# Reading an antibody interface with a CI repressor

The target is a CI repressor from Acetobacteraceae, possibly a single domain of it. The site is mostly helical, with some adjoining loop, and mixes hydrophobic and charged side chains. Every structure and binding effect described here is computed, not measured.

Target sequence: MAYTTYMTHDPLKDVIAKVGGVSELAKHLRITSQAVSQWKKIPLNRLIEVERITGIDRTRLRPELAHLFRREESQP

Starting antibody Fv: VH: EVQLLESGGDLIQPGGSLRLSCAASGVTLSDYHMSWVRQAPGKGLEWVSIIWITGLTSYADSVKGRFTISRDNSKNTLYLQMHSLRAEDTAVYYCARTEKDFGMDVWGKGTTVTVSS VL: DIVMTQSPSFLSASVGDRVTITCRASQGIRYDLAWYQQKPGKAPKLLIQAASTLQSGVPSRFSGSGSGTEFTLTISSLQPEDFATYYCQQDFVRPLTFGQGTKVEIK

The predicted pose of the binder on its target:
Amino acid sequence: MAYTTYMTHDPLKDVIAKVGGVSELAKHLRITSQAVSQWKKIPLNRLIEVERITGIDRTRLRPELAHLFRREESQP
Amino acid sequence: EVQLLESGGDLIQPGGSLRLSCAASGVTLSDYHMSWVRQAPGKGLEWVSIIWITGLTSYADSVKGRFTISRDNSKNTLYLQMHSLRAEDTAVYYCARTEKDFGMDVWGKGTTVTVSS
Amino acid sequence: DIVMTQSPSFLSASVGDRVTITCRASQGIRYDLAWYQQKPGKAPKLLIQAASTLQSGVPSRFSGSGSGTEFTLTISSLQPEDFATYYCQQDFVRPLTFGQGTKVEIK
Repeated sequence: MAYTTYMTHDPLKDVIAKVGGVSELAKHLRITSQAVSQWKKIPLNRLIEVERITGIDRTRLRPELAHLFRREESQP
Repeated sequence: EVQLLESGGDLIQPGGSLRLSCAASGVTLSDYHMSWVRQAPGKGLEWVSIIWITGLTSYADSVKGRFTISRDNSKNTLYLQMHSLRAEDTAVYYCARTEKDFGMDVWGKGTTVTVSS
Repeated sequence: DIVMTQSPSFLSASVGDRVTITCRASQGIRYDLAWYQQKPGKAPKLLIQAASTLQSGVPSRFSGSGSGTEFTLTISSLQPEDFATYYCQQDFVRPLTFGQGTKVEIK
């Protein structure tokens, strides 16, 4: 399954690569580069914004929380 | 129905300037990333520029400093302002809407720019 | 920049044939790859995104596979309307880059 392969990736590094760097991600989110540089993982309160900017599904951005997001797909 | 329609392509001398327009209907441009992609005669596709939903912009190295992508949300229109045109800028220019995972799912018909002495 | 290399550049096949086009990336791009079809005088049409996700309205004879650096587009039974040039495109990092194209001609 392609999904299992992506559980070992570093989603934050993938996001940073896609937008062109830490400074670029910070500009997109209207926060400081220092704030982004301190992240270990993409914060929960930024998941929707990052998904919109990058097109990377929130289940890939935070795979350890995917069970919470997949239930959302079955809602009305 | 989503439609993109480019205009502003012309024959121009090297060093000249043009502004391309891309009028959108059936879609609000500010909800999507929008790109310009060009294709030289008999050649492949080359990405030129993107404007992100956030309003930030990115450019291919070959056009950086010479081209400016922008949009006017009140007219629902995307622009490509081109300066210092060169013969190698000769191409059909397409505007395209970017979908989830950055595939370009809606394309205009293209507008032709010819840069020749 | 990530260089996308397609093979073959040209392909001649008969109606009904299984056709495979390969796209290689100069570095890993995960599954961030799209396939386009372009007929002469027309804009490109998106066939597949995310390496394997078939776009709505695209015939099921088209499929994509791969991840990382190597990807394939397959047409399981070539039809006369499939005469076109096919492009792969990575959407992993800027600048977005296309393969050089594969022209498919029907014998």

H: and L: mark the antibody's heavy and light chains, and unprefixed residues belong to the target. Numbering runs sequentially along each chain.

At the start, CDR-H1 and CDR-H2 cover the patch around Val19, His28 and Ile53, while CDR-H3 and the light chain meet Lys18 and Arg60. Each mutant is built from and compared with the baseline, the best design so far.

## 1. L:R94L

What happens when leucine replaces an arginine in CDR-L3?

Prediction: The mutant ranks higher and becomes the baseline. L:Arg94 hydrogen-bonds to the Val19 backbone, whereas leucine only grazes Lys18. Elsewhere, H:Lys100 gains a backbone-to-backbone hydrogen bond with Gly55, and L:Arg30 settles against His9. Removing a positive charge near Lys18 may outweigh the lost bond.

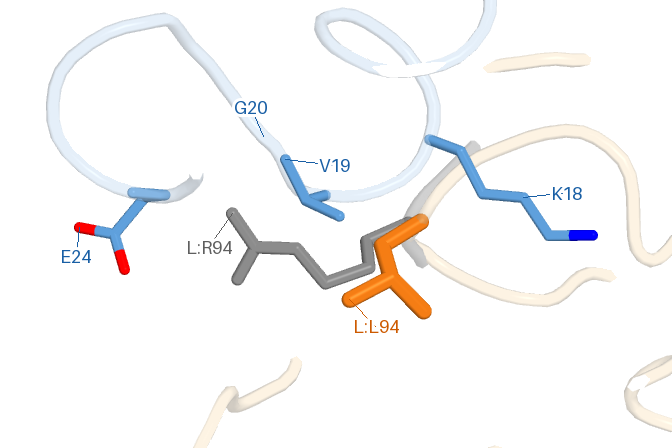
L:R94L is shown near Lys18, Val19 and Gly20, with the old side chain gray, the new one orange and target residues blue. In every panel, a dashed line is a polar contact in that particular model; some don't hold up in repeat predictions, and the text doesn't count them.

## 2. H:T54V/H:L56K/L:Y31F

How does the antibody respond to losing two hydroxyls and gaining a lysine?

Prediction: It ranks far lower, with no reliable pose. In the baseline, H:Thr54 hydrogen-bonds to His28 and L:Tyr31 to Arg60, which valine and phenylalanine side chains cannot do. H:Leu56 lies against Lys27, where lysine might be repelled. Any of the three could contribute.

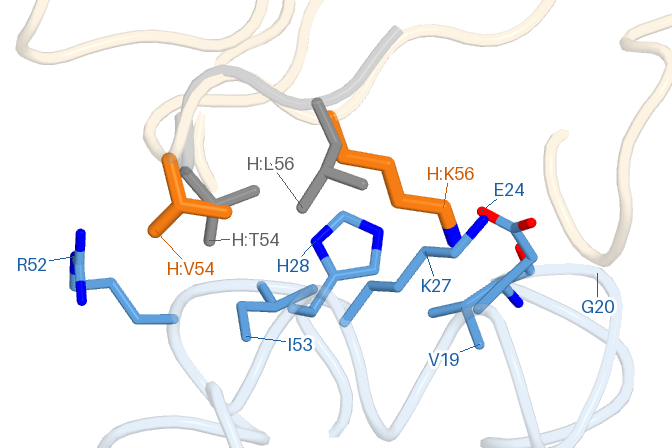
H:T54V/H:L56K is overlaid on the baseline pose beside Lys27, His28 and Ile53.

## 3. H:W52L/L:R30Q/L:F92R

What follows from replacing two aromatics and an arginine?

Prediction: Predicted affinity is far lower, and the complex cannot be modelled with confidence. The mutations remove the H:Trp52 ring from Val19, His28 and Ile53, give up L:Arg30's salt bridge with Asp14, and put arginine at a position near Lys18. Their effects cannot be separated.

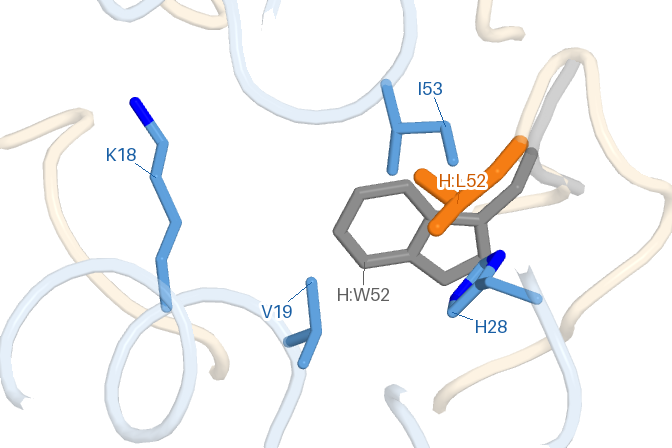
H:W52L is overlaid on the baseline pose among Val19, His28 and Ile53.

## 4. L:R30Y

How does tyrosine compare with arginine in CDR-L1?

Prediction: Tyrosine ranks higher and is carried forward. L:Arg30 pairs with Asp14 but sits near the like-charged Arg60. Tyrosine instead rests against Arg60, and L:Asp32 gains a salt bridge to that residue, while L:Tyr31 loses its hydrogen bond and packing there. A neutral ring plausibly suits this positive neighbour better.

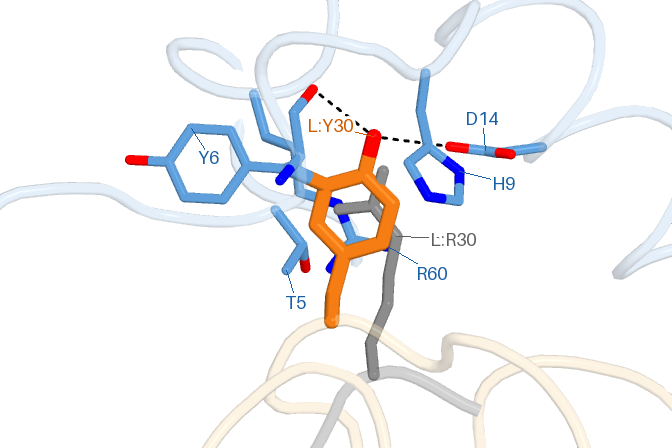
L:R30Y is shown with His9, Asp14 and Arg60.

## 5. H:I53W/H:T54Q/H:L56Q

What do a tryptophan and two glutamines do in CDR-H2?

Prediction: This mutant ranks far lower. H:Trp53 reaches Ile53 as well as Arg52, and new hydrogen bonds form, including one from H:Gln56 to the Lys27 backbone. However, H:Gln54 lacks threonine's bond to His28, and H:Trp52 leaves Val19. The original close fit seems to matter more than the added bonds.

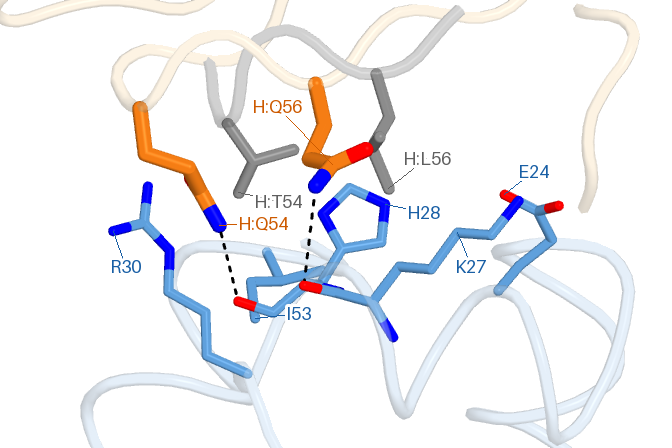
H:T54Q/H:L56Q is shown near Lys27, His28 and Ile53.

## 6. H:D101Q/L:Y30K/L:Y31I

What if CDR-H3 loses an acid while two CDR-L1 tyrosines are replaced?

Prediction: Predicted affinity is lower. L:Lys30 trades tyrosine's contact with Arg60 for a hydrogen bond to His9 and a salt bridge with Asp14. L:Ile31 finds no lasting partner, and H:Gln101, like the aspartate, stays peripheral. The new polar contacts apparently do not repay the losses.

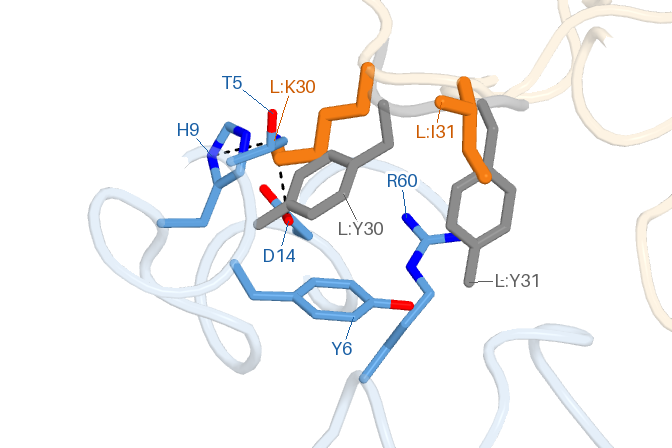
L:Y30K/L:Y31I is shown with His9, Asp14 and Arg60.

## 7. L:Y31N

What happens when L:Tyr31 alone becomes asparagine?

Prediction: The ranking is essentially unchanged, and the baseline keeps tyrosine. Both side chains merely brush Arg60, suggesting that this ring now contributes little.

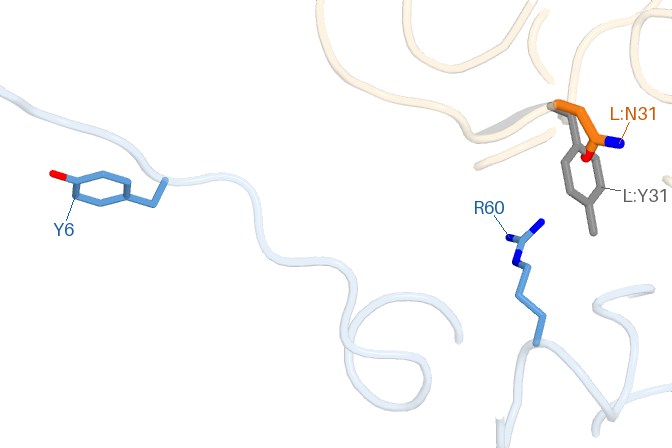
L:Y31N is shown beside Tyr6 and Arg60.

## 8. L:Y30P

How does proline fare in CDR-L1?

Prediction: It ranks far lower. Unlike L:Tyr30, proline makes no stable target contact. L:Tyr31 moves against Arg60, but H:Phe102 loses its contact with Thr54. Besides removing the aromatic ring, proline restricts the backbone and may reshape the loop.

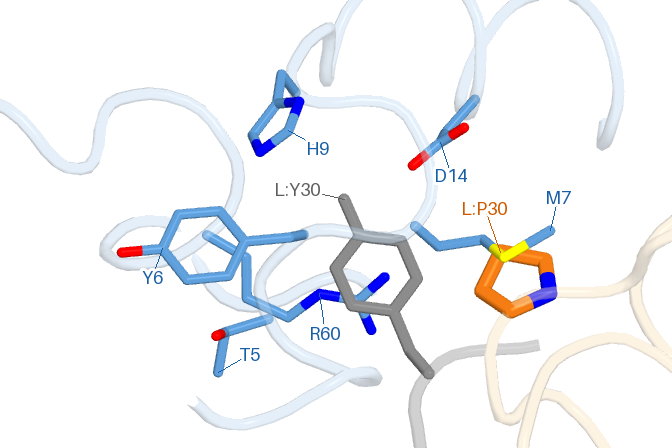
L:Y30P is shown near His9, Asp14 and Arg60.

## 9. H:K100Y/L:Y30R

What if CDR-H3 gains a tyrosine while arginine returns to CDR-L1?

Prediction: Predicted affinity is far lower, and no dependable pose emerges. The reversion removes the ring beside Arg60, undoing a favorable mutation. H:Lys100 bonds to Gly55 through its backbone, which tyrosine could also do, so the contacts leave that mutation's role unexplained.

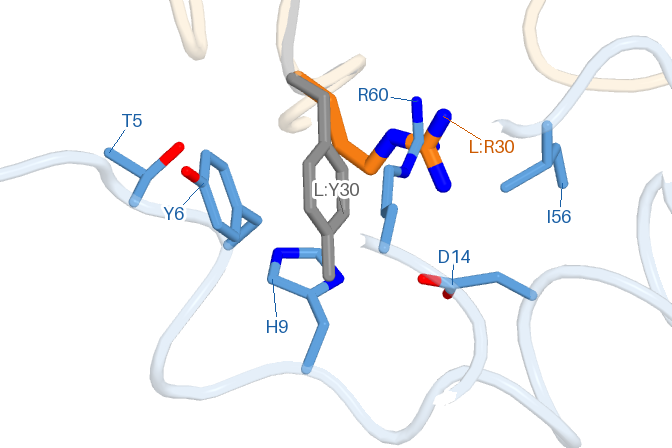
L:Y30R is overlaid on the baseline pose near His9, Asp14 and Arg60.

## 10. H:H33W

What does a larger ring do in CDR-H1?

Prediction: The mutant ranks far lower. Tryptophan keeps histidine's hydrogen bond to the Ile53 backbone and spreads onto Lys18, Thr54 and Gly55. Yet H:Trp52 shifts from Ile53 toward Lys18, and H:Lys100 loses its bond to Gly55. The extra bulk probably displaces its neighbours.

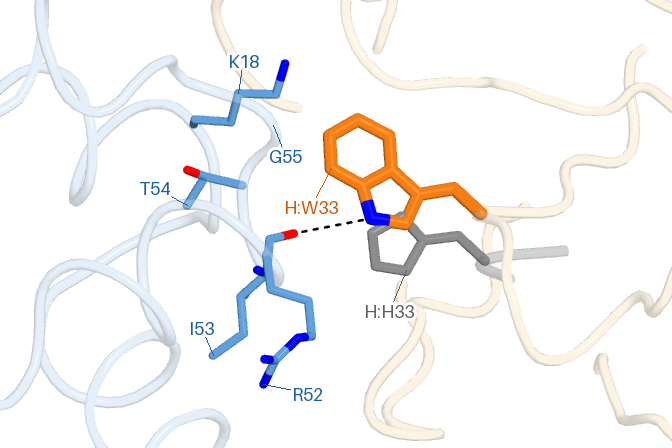
H:H33W is shown with Lys18, Ile53, Thr54 and Gly55.

## 11. H:T54L

How does leucine compare with threonine in CDR-H2?

Prediction: Leucine ranks far lower, leaving the pose uncertain. H:Thr54 fits against His28 and Ile53 and hydrogen-bonds to the histidine. Leucine is larger and has no hydroxyl, so crowding, the missing bond or both may be responsible.

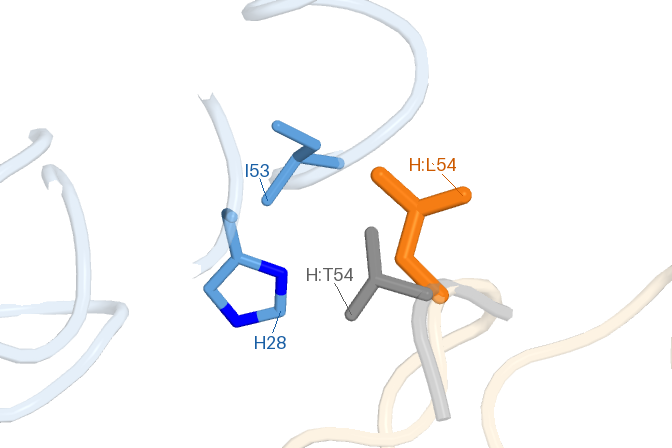
H:T54L is overlaid on the baseline pose beside His28 and Ile53.

## 12. L:Y30R/L:Y31A

What if the adjacent CDR-L1 tyrosines become arginine and alanine?

Prediction: Predicted affinity is far lower. L:Arg30 touches Met7 and pairs with Asp14 again, while L:Ala31 has no consistent contact. The salt bridge from L:Asp32 to Arg60 disappears, as do the contacts of H:Phe102 with Thr54 and L:Phe92 with Asp14. As in mutant 6, pairing with Asp14 seems a poor substitute for engaging Arg60.

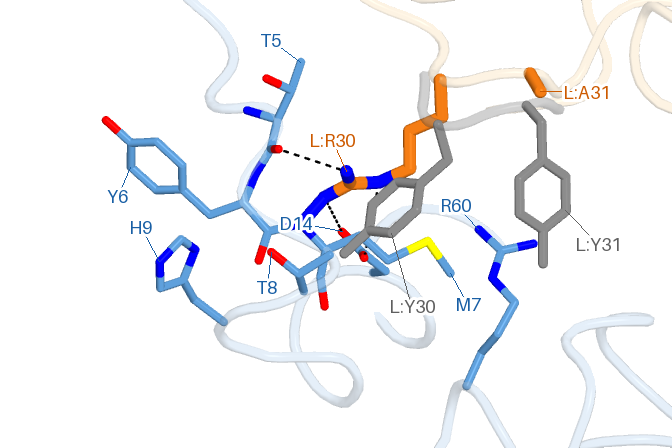
L:Y30R/L:Y31A is shown with Met7, Asp14 and Arg60.

## 13. H:H33I

What does a branched aliphatic side chain do in place of H:His33?

Prediction: It ranks far lower. Isoleucine touches Thr54, but its side chain cannot hydrogen-bond to Ile53. H:Lys100 trades its Gly55 bond for a salt bridge with Glu51, and H:Trp52 again leaves Ile53. Since tryptophan also disturbs these neighbours, histidine's shape may matter alongside its hydrogen bond.

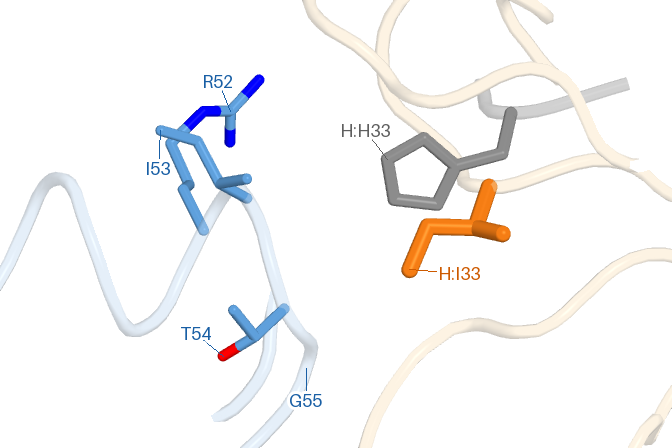
H:H33I is shown near Ile53, Thr54 and Gly55.

## 14. H:H33L/H:K100D/L:Y31L

What comes of two leucines and a charge reversal in CDR-H3?

Prediction: The combination ranks far lower and yields no trustworthy pose. Losing H:His33's fit against Ile53 is a likely cause, given the single mutants there. Aspartate near Gly55 or leucine near Arg60 could also contribute.

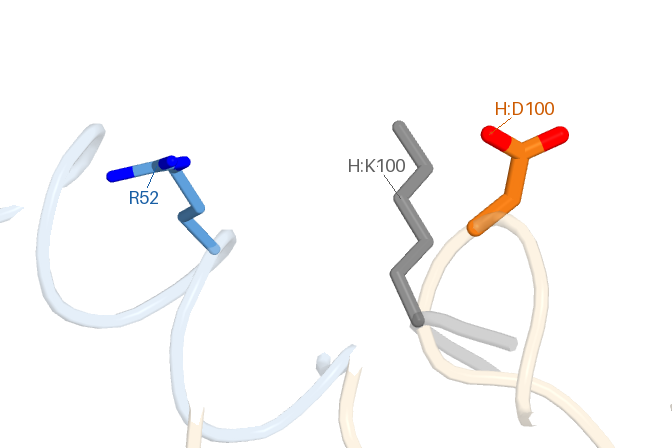
H:K100D is overlaid on the baseline pose near Arg52.

## 15. H:D101R/L:V93A

What comes of a different CDR-H3 charge reversal, paired with a smaller CDR-L3 residue?

Prediction: Predicted affinity is higher, and both mutations join the baseline. Where H:Asp101 only skims Gly55, arginine forms a salt bridge with Asp57. L:Ala93 keeps valine's contact with Ala17, and L:Leu94 gains a backbone hydrogen bond there, although H:Lys100 loses its own to Gly55. Charge pairing, a closer approach by CDR-L3 or both could explain the gain.

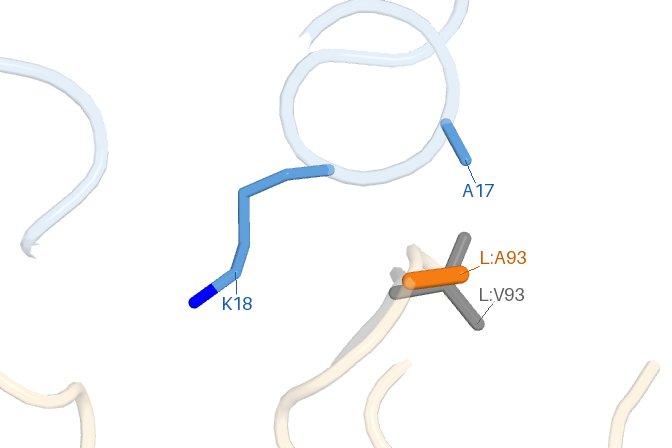
L:V93A is shown beside Ala17 and Lys18.

## 16. H:L56V/H:F102L/L:D91E

What happens with two smaller hydrophobic residues and a longer acid?

Prediction: The mutant ranks higher, and all three mutations are kept. H:Val56 still lies against Lys27 and His28, and L:Glu91 retains the backbone hydrogen bond to Lys18. In CDR-H3, H:Leu102 contacts Lys18 where phenylalanine meets Thr54, and the H:Arg101 backbone gains a bond to Lys18. Enclosing that lysine more fully may help, though no single mutation can be credited.

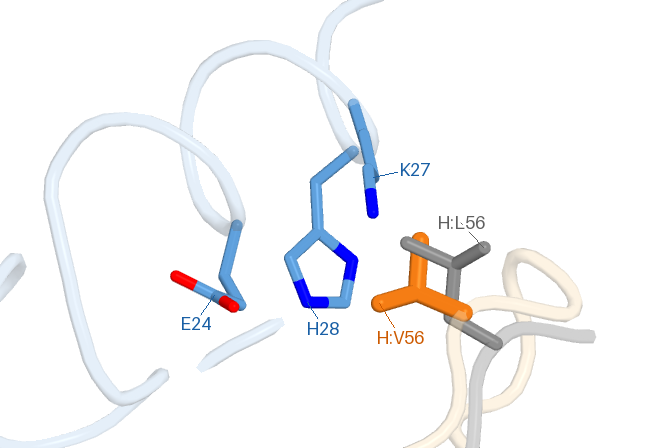
H:L56V is shown with Glu24, Lys27 and His28.

## What this target wants from a binder

Mutant 16 is the best design overall and ranks far higher than the start, with a confidently modelled interface. It carries H:L56V/H:D101R/H:F102L and L:R30Y/L:D91E/L:V93A/L:R94L.

Final antibody Fv: VH: EVQLLESGGDLIQPGGSLRLSCAASGVTLSDYHMSWVRQAPGKGLEWVSIIWITGVTSYADSVKGRFTISRDNSKNTLYLQMHSLRAEDTAVYYCARTEKRLGMDVWGKGTTVTVSS VL: DIVMTQSPSFLSASVGDRVTITCRASQGIYYDLAWYQQKPGKAPKLLIQAASTLQSGVPSRFSGSGSGTEFTLTISSLQPEDFATYYCQQEFALPLTFGQGTKVEIK

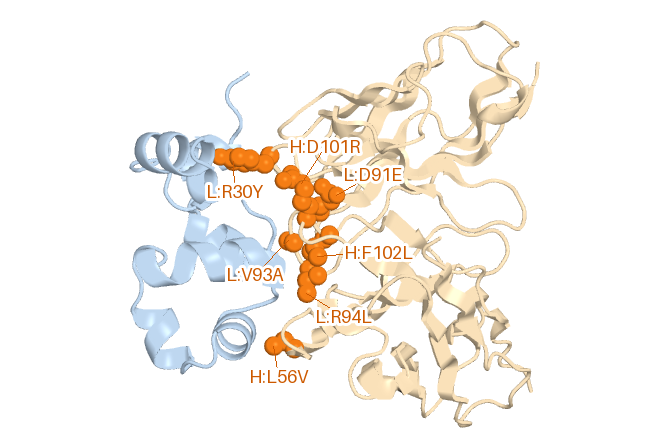
The final complex shows the target in pale blue, the antibody in pale orange and side chains that differ from the start as orange spheres.

Around His28 and Ile53, the predictions favor keeping a compact hydrogen-bonding ring at H:His33 and a small hydroxyl-bearing residue at H:Thr54. The broad ring of H:Trp52 and the modest hydrophobic side chain of H:Val56 complete this patch, though neither position is tested alone.

Beside Arg60, they favor a neutral aromatic at L:Tyr30, with L:Asp32 supplying the opposite charge. From Ala17 to Gly20, they favor small L:Ala93 and aliphatic L:Leu94 and H:Leu102, with backbone bonds to Lys18 from L:Glu91 and H:Arg101. The latter's salt bridge with Asp57 is not among the final contacts, so its importance is uncertain.

The predictions argue against replacing H:His33, enlarging H:Thr54, or exchanging L:Tyr30 for proline or a positive charge. On this target, extra contacts often fail to raise predicted affinity when they unsettle the fit of neighbouring residues.